The target is a type II toxin-antitoxin system RelE/ParE family toxin from Spirochaetota.

Target sequence: MDILYSEKAVKSMKKIAKGDKKSAQKIIEAIENYANNPNGAFDIKALKGNFGFFKRIRVGNYRIIFDENINVINIYDIKHRQEIYND

Starting nanobody, numbered sequentially: QVQLVESGGGVVQPGRSLRLSCAASGSIDDILVMGWYRQAPGKQRELVASILVGGGGTNYADSVKGRFTISRDNSKNTMYLQMNSLKPEDTAVYYCYALVLGSSYDDDDELYDYWGQGTQVTVSS

Folding the sequences together gives this model.
């Protein structure tokens, strides 16, 4: 499958790579492994909404927000677990 | 919370053009998709066009393909619908729509729908 990154996803990856290089490498690997074999062992969840079929893959403290069609995976964003504010 | 404000509706003759605008404000960093829906009197609300935030793709209803163009200006957080070759069948209230990724602490992500209040487009002789 071909991989397309949104501008936001590229910006997020650059920020992660500067501050947490090991996580950035794991995230890239997870995206590429999913694109090569989407039936593999991934922490995937479908996101329910009024529009589209978005999914997320969890990698460490990050989650990759994406959708896919027959030959393309679209990476929308890569988010860190919410910054901690006690509730 | 995302607020959506439409503008650009009006009354025009068939064959003319209109450009709708939708300004997004609030927690806009988590918008995944923006789009336009429309609802004619006595009909269900239908998708007209959508655009993936940050590039990638657009989608159009068959009835507007080739006539309508959706676009977005990231610097202004504004979405546009250029409506060319308008027909009486395009008469409707047009609603700006945003699909927003919400997250709770340590929980799964959820998707939320946000709607504008609508702008009237009337195409008549």
């Amino acid at each position: 499958m071909d991989i397309l990154y949104s501008e936001k996803a590229v910006k997020s990856m650059k920020k992660i790579a500067k501050g947490d290089k090991k996580s950035a490498q794991k995230i890239i690997e997870a995206i590429e492994n999913y694109a090569n074999n989407p039936n593999g062992a991934f922490d995937i969840k479908a996101l329910k909404g009024n529009f589209g079929f978005f999914k997320r893959i969890r990698v460490g403290n990050y989650r990759i927000i994406f959708d896919e069609n027959i030959n393309v995976i679209n990476i929308y964003d890569i988010k860190h677990r919410q910054e901690i504010y006690n509730d | 919370q995302v607020q959506l404000v439409e503008s650009g509706g009006g009354v025009v003759q068939p064959g003319r053009s209109l450009r709708l605008s939708c300004a997004a404000s609030g927690s806009i960093d988590d918008i995944l998709v923006m789009g336009w829906y429309r609802q004619a009197p006595g009909k269900q609300r239908e998708l007209v066009a959508s655009i993936l935030v940050g590039g990638g793709g657009t989608n159009y209803a068959d009835s507007v393909k080739g006539r309508f163009t959706i676009s977005r200006d990231n610097s202004k957080n504004t979405m546009y619908l250029q409506m060319n070759s308008l027909k009486p069948e395009d008469t409707a209230v047009y609603y700006c729509y945003a699909l927003v990724l919400g997250s709770s602490y340590d929980d799964d992500d959820e998707l939320y729908d946000y709607w504008g209040q609508g702008t009237q487009v009337t195409v008549s002789s």

All structures and binding outcomes here are computer predictions, not measurements.

The first mutant swaps binder Asp29 to Trp and Tyr97 to Met. The predicted result is a setback. In the starting design, which is the template, the Asp29 backbone hydrogen-bonds to target Lys8 and Tyr97 rests against target Phe51. The mutant cannot be placed reliably, so its contacts offer no explanation.

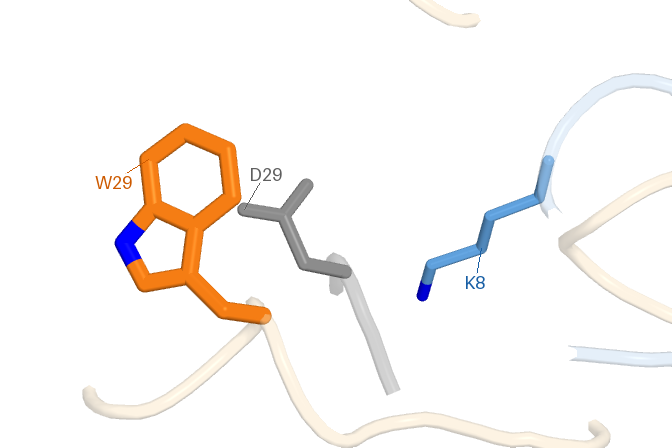
Asp29 to Trp near target Lys8, with the old side chain gray, the new one orange and target residues blue. Dashes in these pictures mark polar contacts in a single prediction; some don't hold up in repeat predictions, and the text doesn't count them.

The outcome of Tyr97 to Arg with Asp107 to Glu, both in CDR3, is a predicted loss of binding. Asp107 only grazes target Arg63, while Tyr97 meets target Phe51, where a charge may be unwelcome. The mutant's placement is too uncertain to tell.

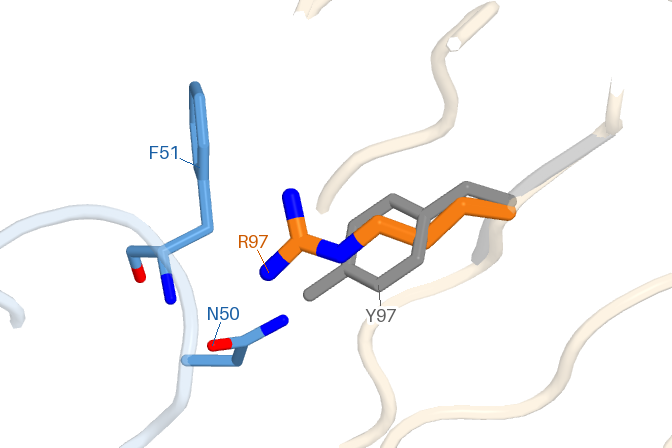
Tyr97 to Arg, overlaid on the earlier pose, with target Asn50 and Phe51.

With Leu32 to Lys and Asp113 to Gly, predicted binding goes down. Leu32 in CDR1 lies against target Phe54 and Ile65, and Asp113 against target Asn50. Charging one nonpolar contact and trimming away another side chain could each cost something, but no dependable pose emerges.

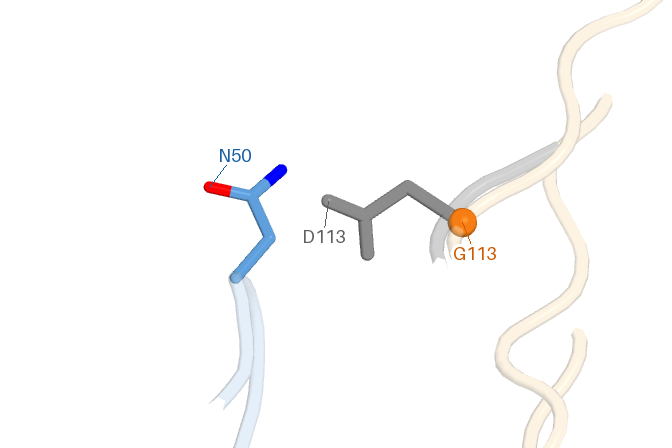
Asp113 to Gly, overlaid on the earlier pose, with target Asn50.

Leu32 to Phe with Leu101 to Phe is a predicted regression from the template. Both leucines touch target Ile65, and Leu101 also reaches target Lys79. The larger rings might crowd this shared patch, although the binding mode is again unresolved.

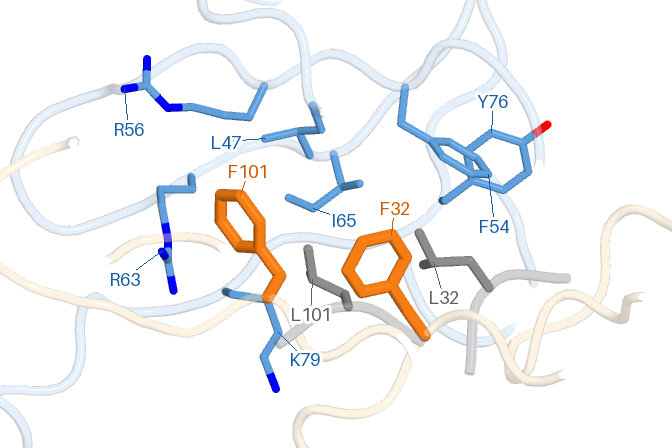
Leu32 to Phe and Leu101 to Phe, with target residues including Phe54, Ile65 and Lys79.

For the binder carrying Leu52 to Lys and Gly54 to Asp in CDR2, modelled association is favored over the template. Lys52 retains the leucine's packing on target Tyr76, adds a hydrogen bond to it and forms a salt bridge with target Asp67. Asp54 loses the glycine's backbone bond to target Glu7 and merely brushes Ser6 and Lys8. The lysine looks the likelier contributor, but both swaps enter the template together.

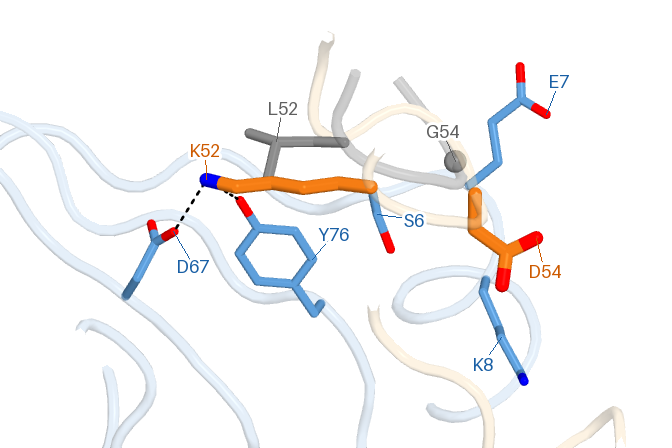
Leu52 to Lys and Gly54 to Asp, with target Ser6, Glu7, Lys8, Asp67 and Tyr76.

Val33 to Gly, in CDR1, amounts to a neutral change in the prediction. The valine's packing against target Phe51 and Phe54 nearly disappears, but binder Lys52 now touches that Phe54, perhaps compensating. The template keeps its valine.

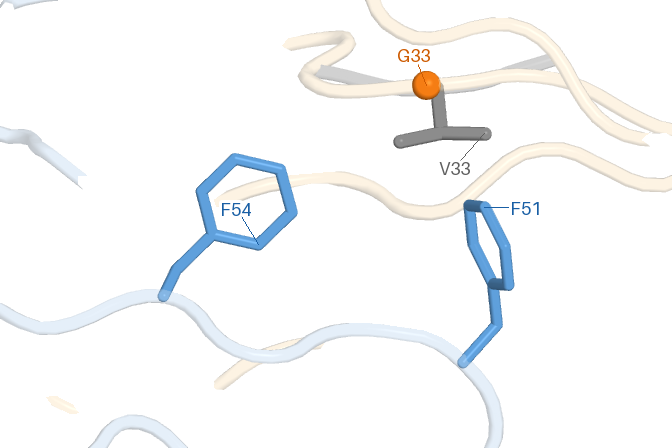
Val33 to Gly, with target Phe51 and Phe54.

The outcome of Val33 to Tyr with Leu111 to Ser is a loss of computed binding. Tyr33 keeps target Phe54 but gives up Phe51. Ser111 still touches target Leu47 and trades packing on Lys48 for a bond to its backbone. The binder shifts, and its Leu99 also leaves Phe51, so poorer coverage of that ring may be responsible.

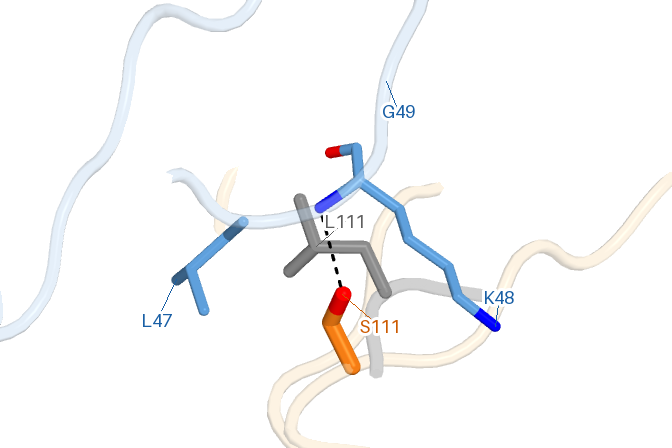
Leu111 to Ser, with target Leu47, Lys48 and Gly49.

When Asp54 goes to Phe and Tyr97 to Asp, predicted binding rises. Where the aspartate made little contact, binder Phe54 spreads across target Leu4, Tyr5, Ser6, Asn74, Ile75 and Tyr76, and its backbone hydrogen-bonds to Tyr76. A broad ring seems suited to this surface of neighboring strands. Asp97 stays against target Phe51, and both swaps are carried forward.

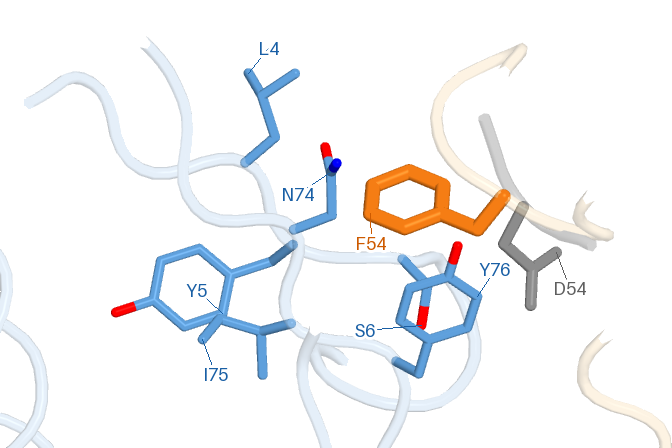
Asp54 to Phe, with the old binder overlaid on the new pose, beside target Leu4 to Ser6 and Asn74 to Tyr76.

Returning Asp97 to Tyr is a predicted improvement on the template, and is kept. Both residues touch target Phe51, but tyrosine offers an aromatic partner and also hydrogen-bonds to target Asn50. This single swap indicates that the preceding gain came from binder Phe54, in spite of Asp97.

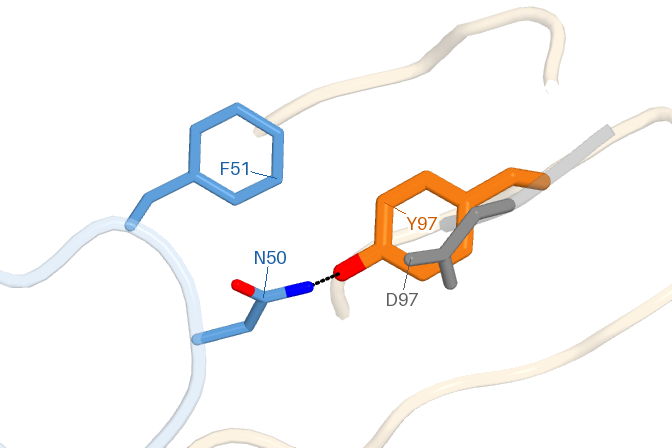
Asp97 to Tyr, with target Asn50 and Phe51.

With Leu99 to Tyr and Glu110 to Asp in CDR3, modelled association is disfavored relative to the template. Tyr99 gains target Gly49 and hydrogen bonds to Asn50, but loses the leucine's contact with target Phe54. Binder Tyr37 and Tyr97 lose their own bonds to Asn50, so the new bonds may only displace existing ones. Either acid at 110 scarcely reaches target Lys48.

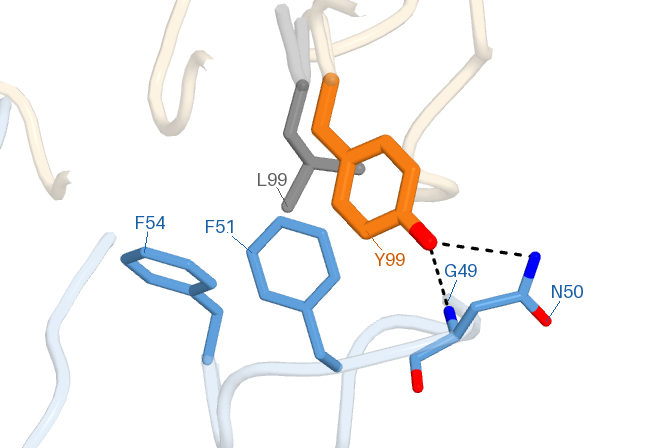
Leu99 to Tyr, with target Gly49, Asn50, Phe51 and Phe54.

For Asp109 to Val with Leu111 to Ala, the prediction is an improvement. Val109 gives up a salt bridge with target Arg63, packs against Arg56, Arg63 and Ile84, and bonds through its backbone to target Lys45. Ala111 keeps target Leu47 but releases Lys48 and Phe54. Arginine side chains have nonpolar stems, which may explain why valine suits this basic patch. The pair joins the template.

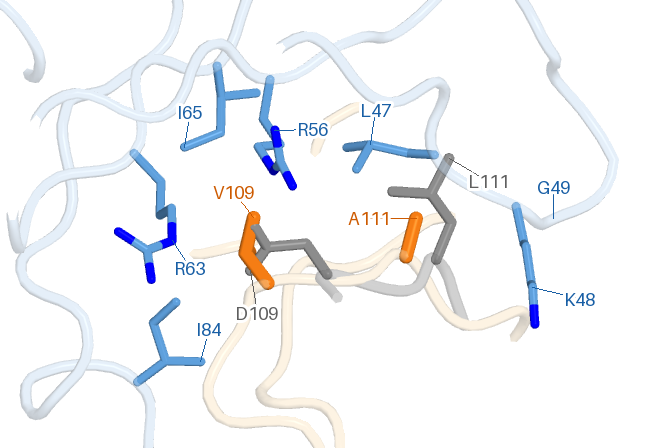
Asp109 to Val and Leu111 to Ala, with target residues including Leu47, Arg56, Arg63 and Ile84.

The outcome of Asp29 to Asn with binder Phe54 to Ile is a predicted loss of binding. Asn29 preserves the backbone bond to target Lys8. Ile54 reaches only target Ser6, Lys8 and Tyr76, and binder Leu32 and Val53 come away from Tyr76. The reduced coverage is the more plausible cause.

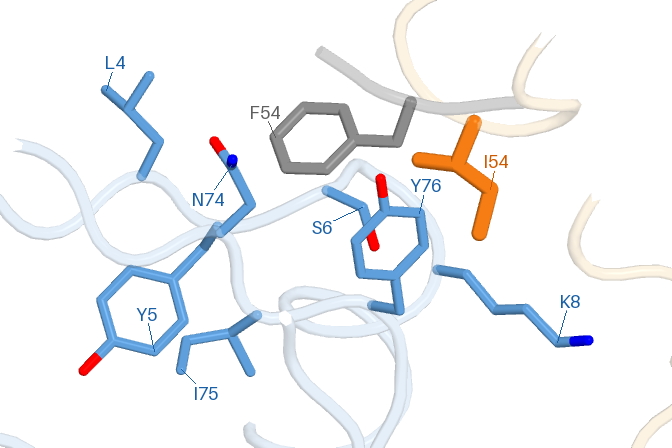
Binder Phe54 to Ile, with target residues including Ser6, Lys8 and Tyr76.

With Asp29 to Val and Leu101 to Pro, predicted binding falls sharply. Val29 loses the backbone bond to target Lys8. Pro101 retains target Ile65 and adds Lys79, but binder Val109 loses its bond to target Lys45. Proline may distort CDR3, though the contacts do not fully explain so large a drop.

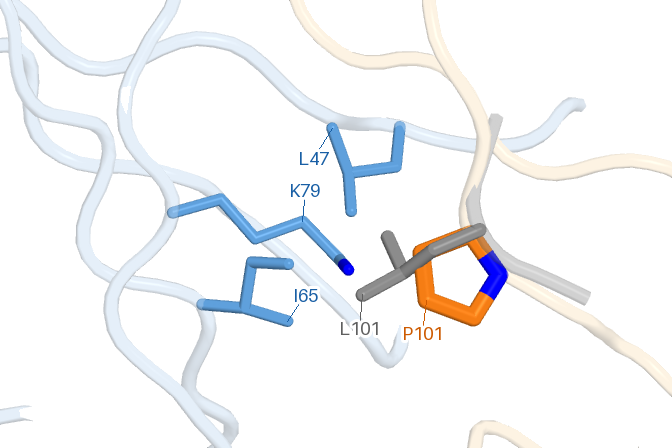
Leu101 to Pro, with target Leu47, Ile65 and Lys79.

Binder Phe54 to Leu with Glu110 to Asp is a regression in the model. Leu54 holds target Ser6, Asn74 and Tyr76 but misses Leu4, Tyr5 and Ile75. Asp110 keeps the glutamate's bond to the target Lys48 backbone while losing Leu47. As with isoleucine, an aliphatic side chain appears unable to replace the ring.

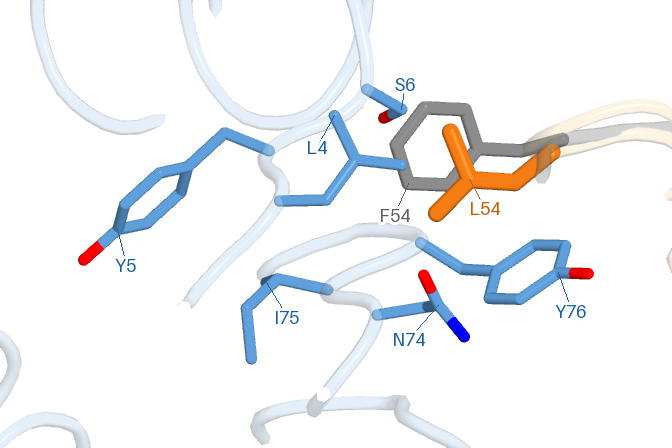
Binder Phe54 to Leu, with target Leu4 to Ser6 and Asn74 to Tyr76.

For the mutant combining Leu99 to Tyr, Tyr105 to Pro, Asp107 to Gly and Glu110 to Asp, predicted association is favored over the template. Tyr99 now keeps both target Phe51 and Phe54, adds Lys48 and Gly49, and hydrogen-bonds to the backbone of Lys48 and Phe51. Neither residue at 105 makes a lasting contact, Gly107 surrenders a salt bridge with target Arg81, and Asp110 holds the Lys48 backbone.

All four swaps are kept. Tyr99 and Asp110 fared worse together earlier, so context evidently matters: the smaller Ala111 may leave room for tyrosine, or proline and glycine may reshape the loop.

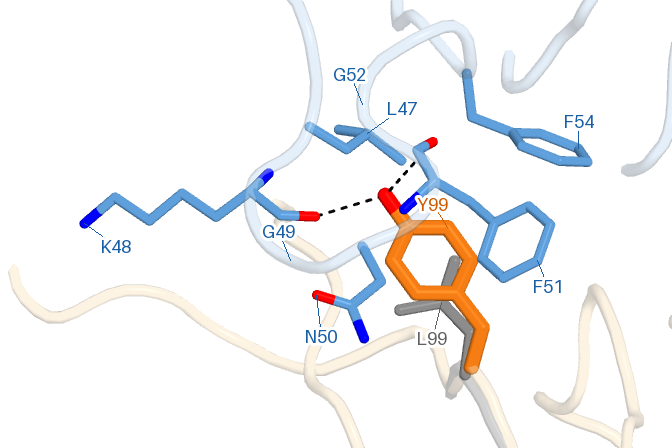
Leu99 to Tyr, with the target's Leu47 to Gly52 loop and Phe54.

Binder Phe54 to His with Ala111 to Asn is a large predicted setback. His54 touches only target Ser6 and Tyr76, and binder Leu32 and Val53 lose Tyr76. Asn111 exchanges target Leu47 for packing and a backbone bond at Lys48. A smaller, polar ring seems a poor substitute, though Asn111 may share the blame.

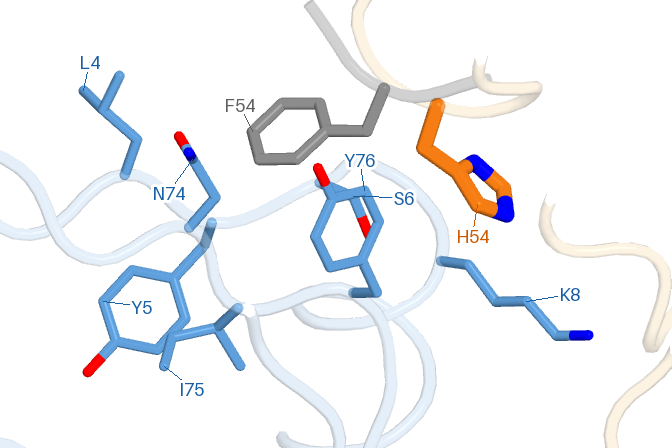
Binder Phe54 to His, with target residues including Ser6 and Tyr76.

The outcome of Ser50 to Leu in CDR2 with Ser103 to Lys in CDR3 is a loss of predicted binding. Leu50 still meets target Phe51, Lys103 still meets target Ile84 and Tyr85, and binder Tyr97 gains a bond to target Asn50. These contacts leave the decline unexplained.

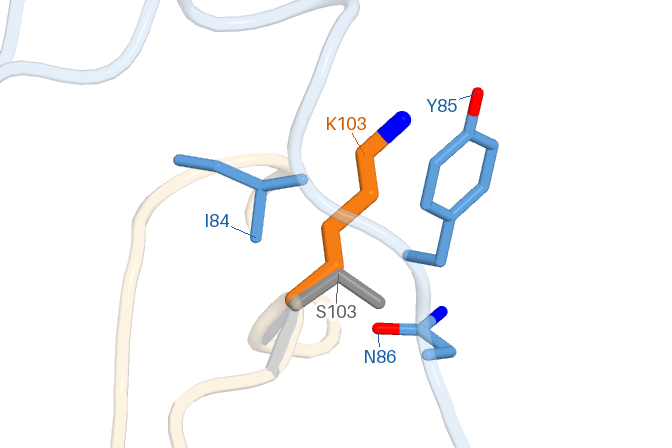
Ser103 to Lys, with target Ile84, Tyr85 and Asn86.

The best design overall is the template left by the four-swap mutant. It is predicted to bind far better than the start, with a confidently modelled interface.

Final sequence: QVQLVESGGGVVQPGRSLRLSCAASGSIDDILVMGWYRQAPGKQRELVASIKVFGGGTNYADSVKGRFTISRDNSKNTMYLQMNSLKPEDTAVYYCYAYVLGSSPDGDVDAYDYWGQGTQVTVSS

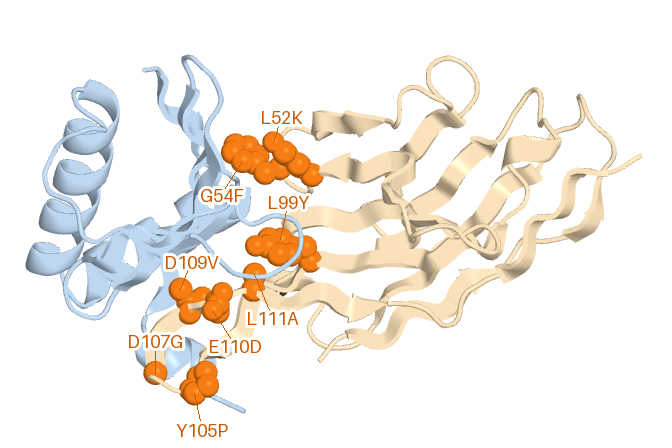
The final complex, with the target pale blue, the binder pale orange and side chains that differ from the start as orange spheres.

The predictions favor a binder that covers the target's nonpolar surfaces and places polar bonds around them. The best-supported choices are phenylalanine at binder 54, across the strands bearing target Tyr5 and Tyr76, and tyrosine at binder 97, against target Phe51. Tyrosine at 99 fits the same target loop when the surrounding CDR3 accommodates it. Less well isolated are lysine at 52 for target Asp67, leucines at 32 and 101 for target Ile65, and valine at 109, paired with alanine at 111, against target Arg56, Arg63 and Ile84. Acids at binder 30 and 108 supply salt bridges to the target's basic residues.

The predictions disfavor mutants with smaller or more polar residues at binder 54, non-aromatic residues at 97, proline at 101, or added bulk at 32 and 33, although most of these swaps were tested only in pairs. Extra hydrogen bonds do not reliably help, especially where packing on target Phe51, Phe54 or Tyr76 is lost.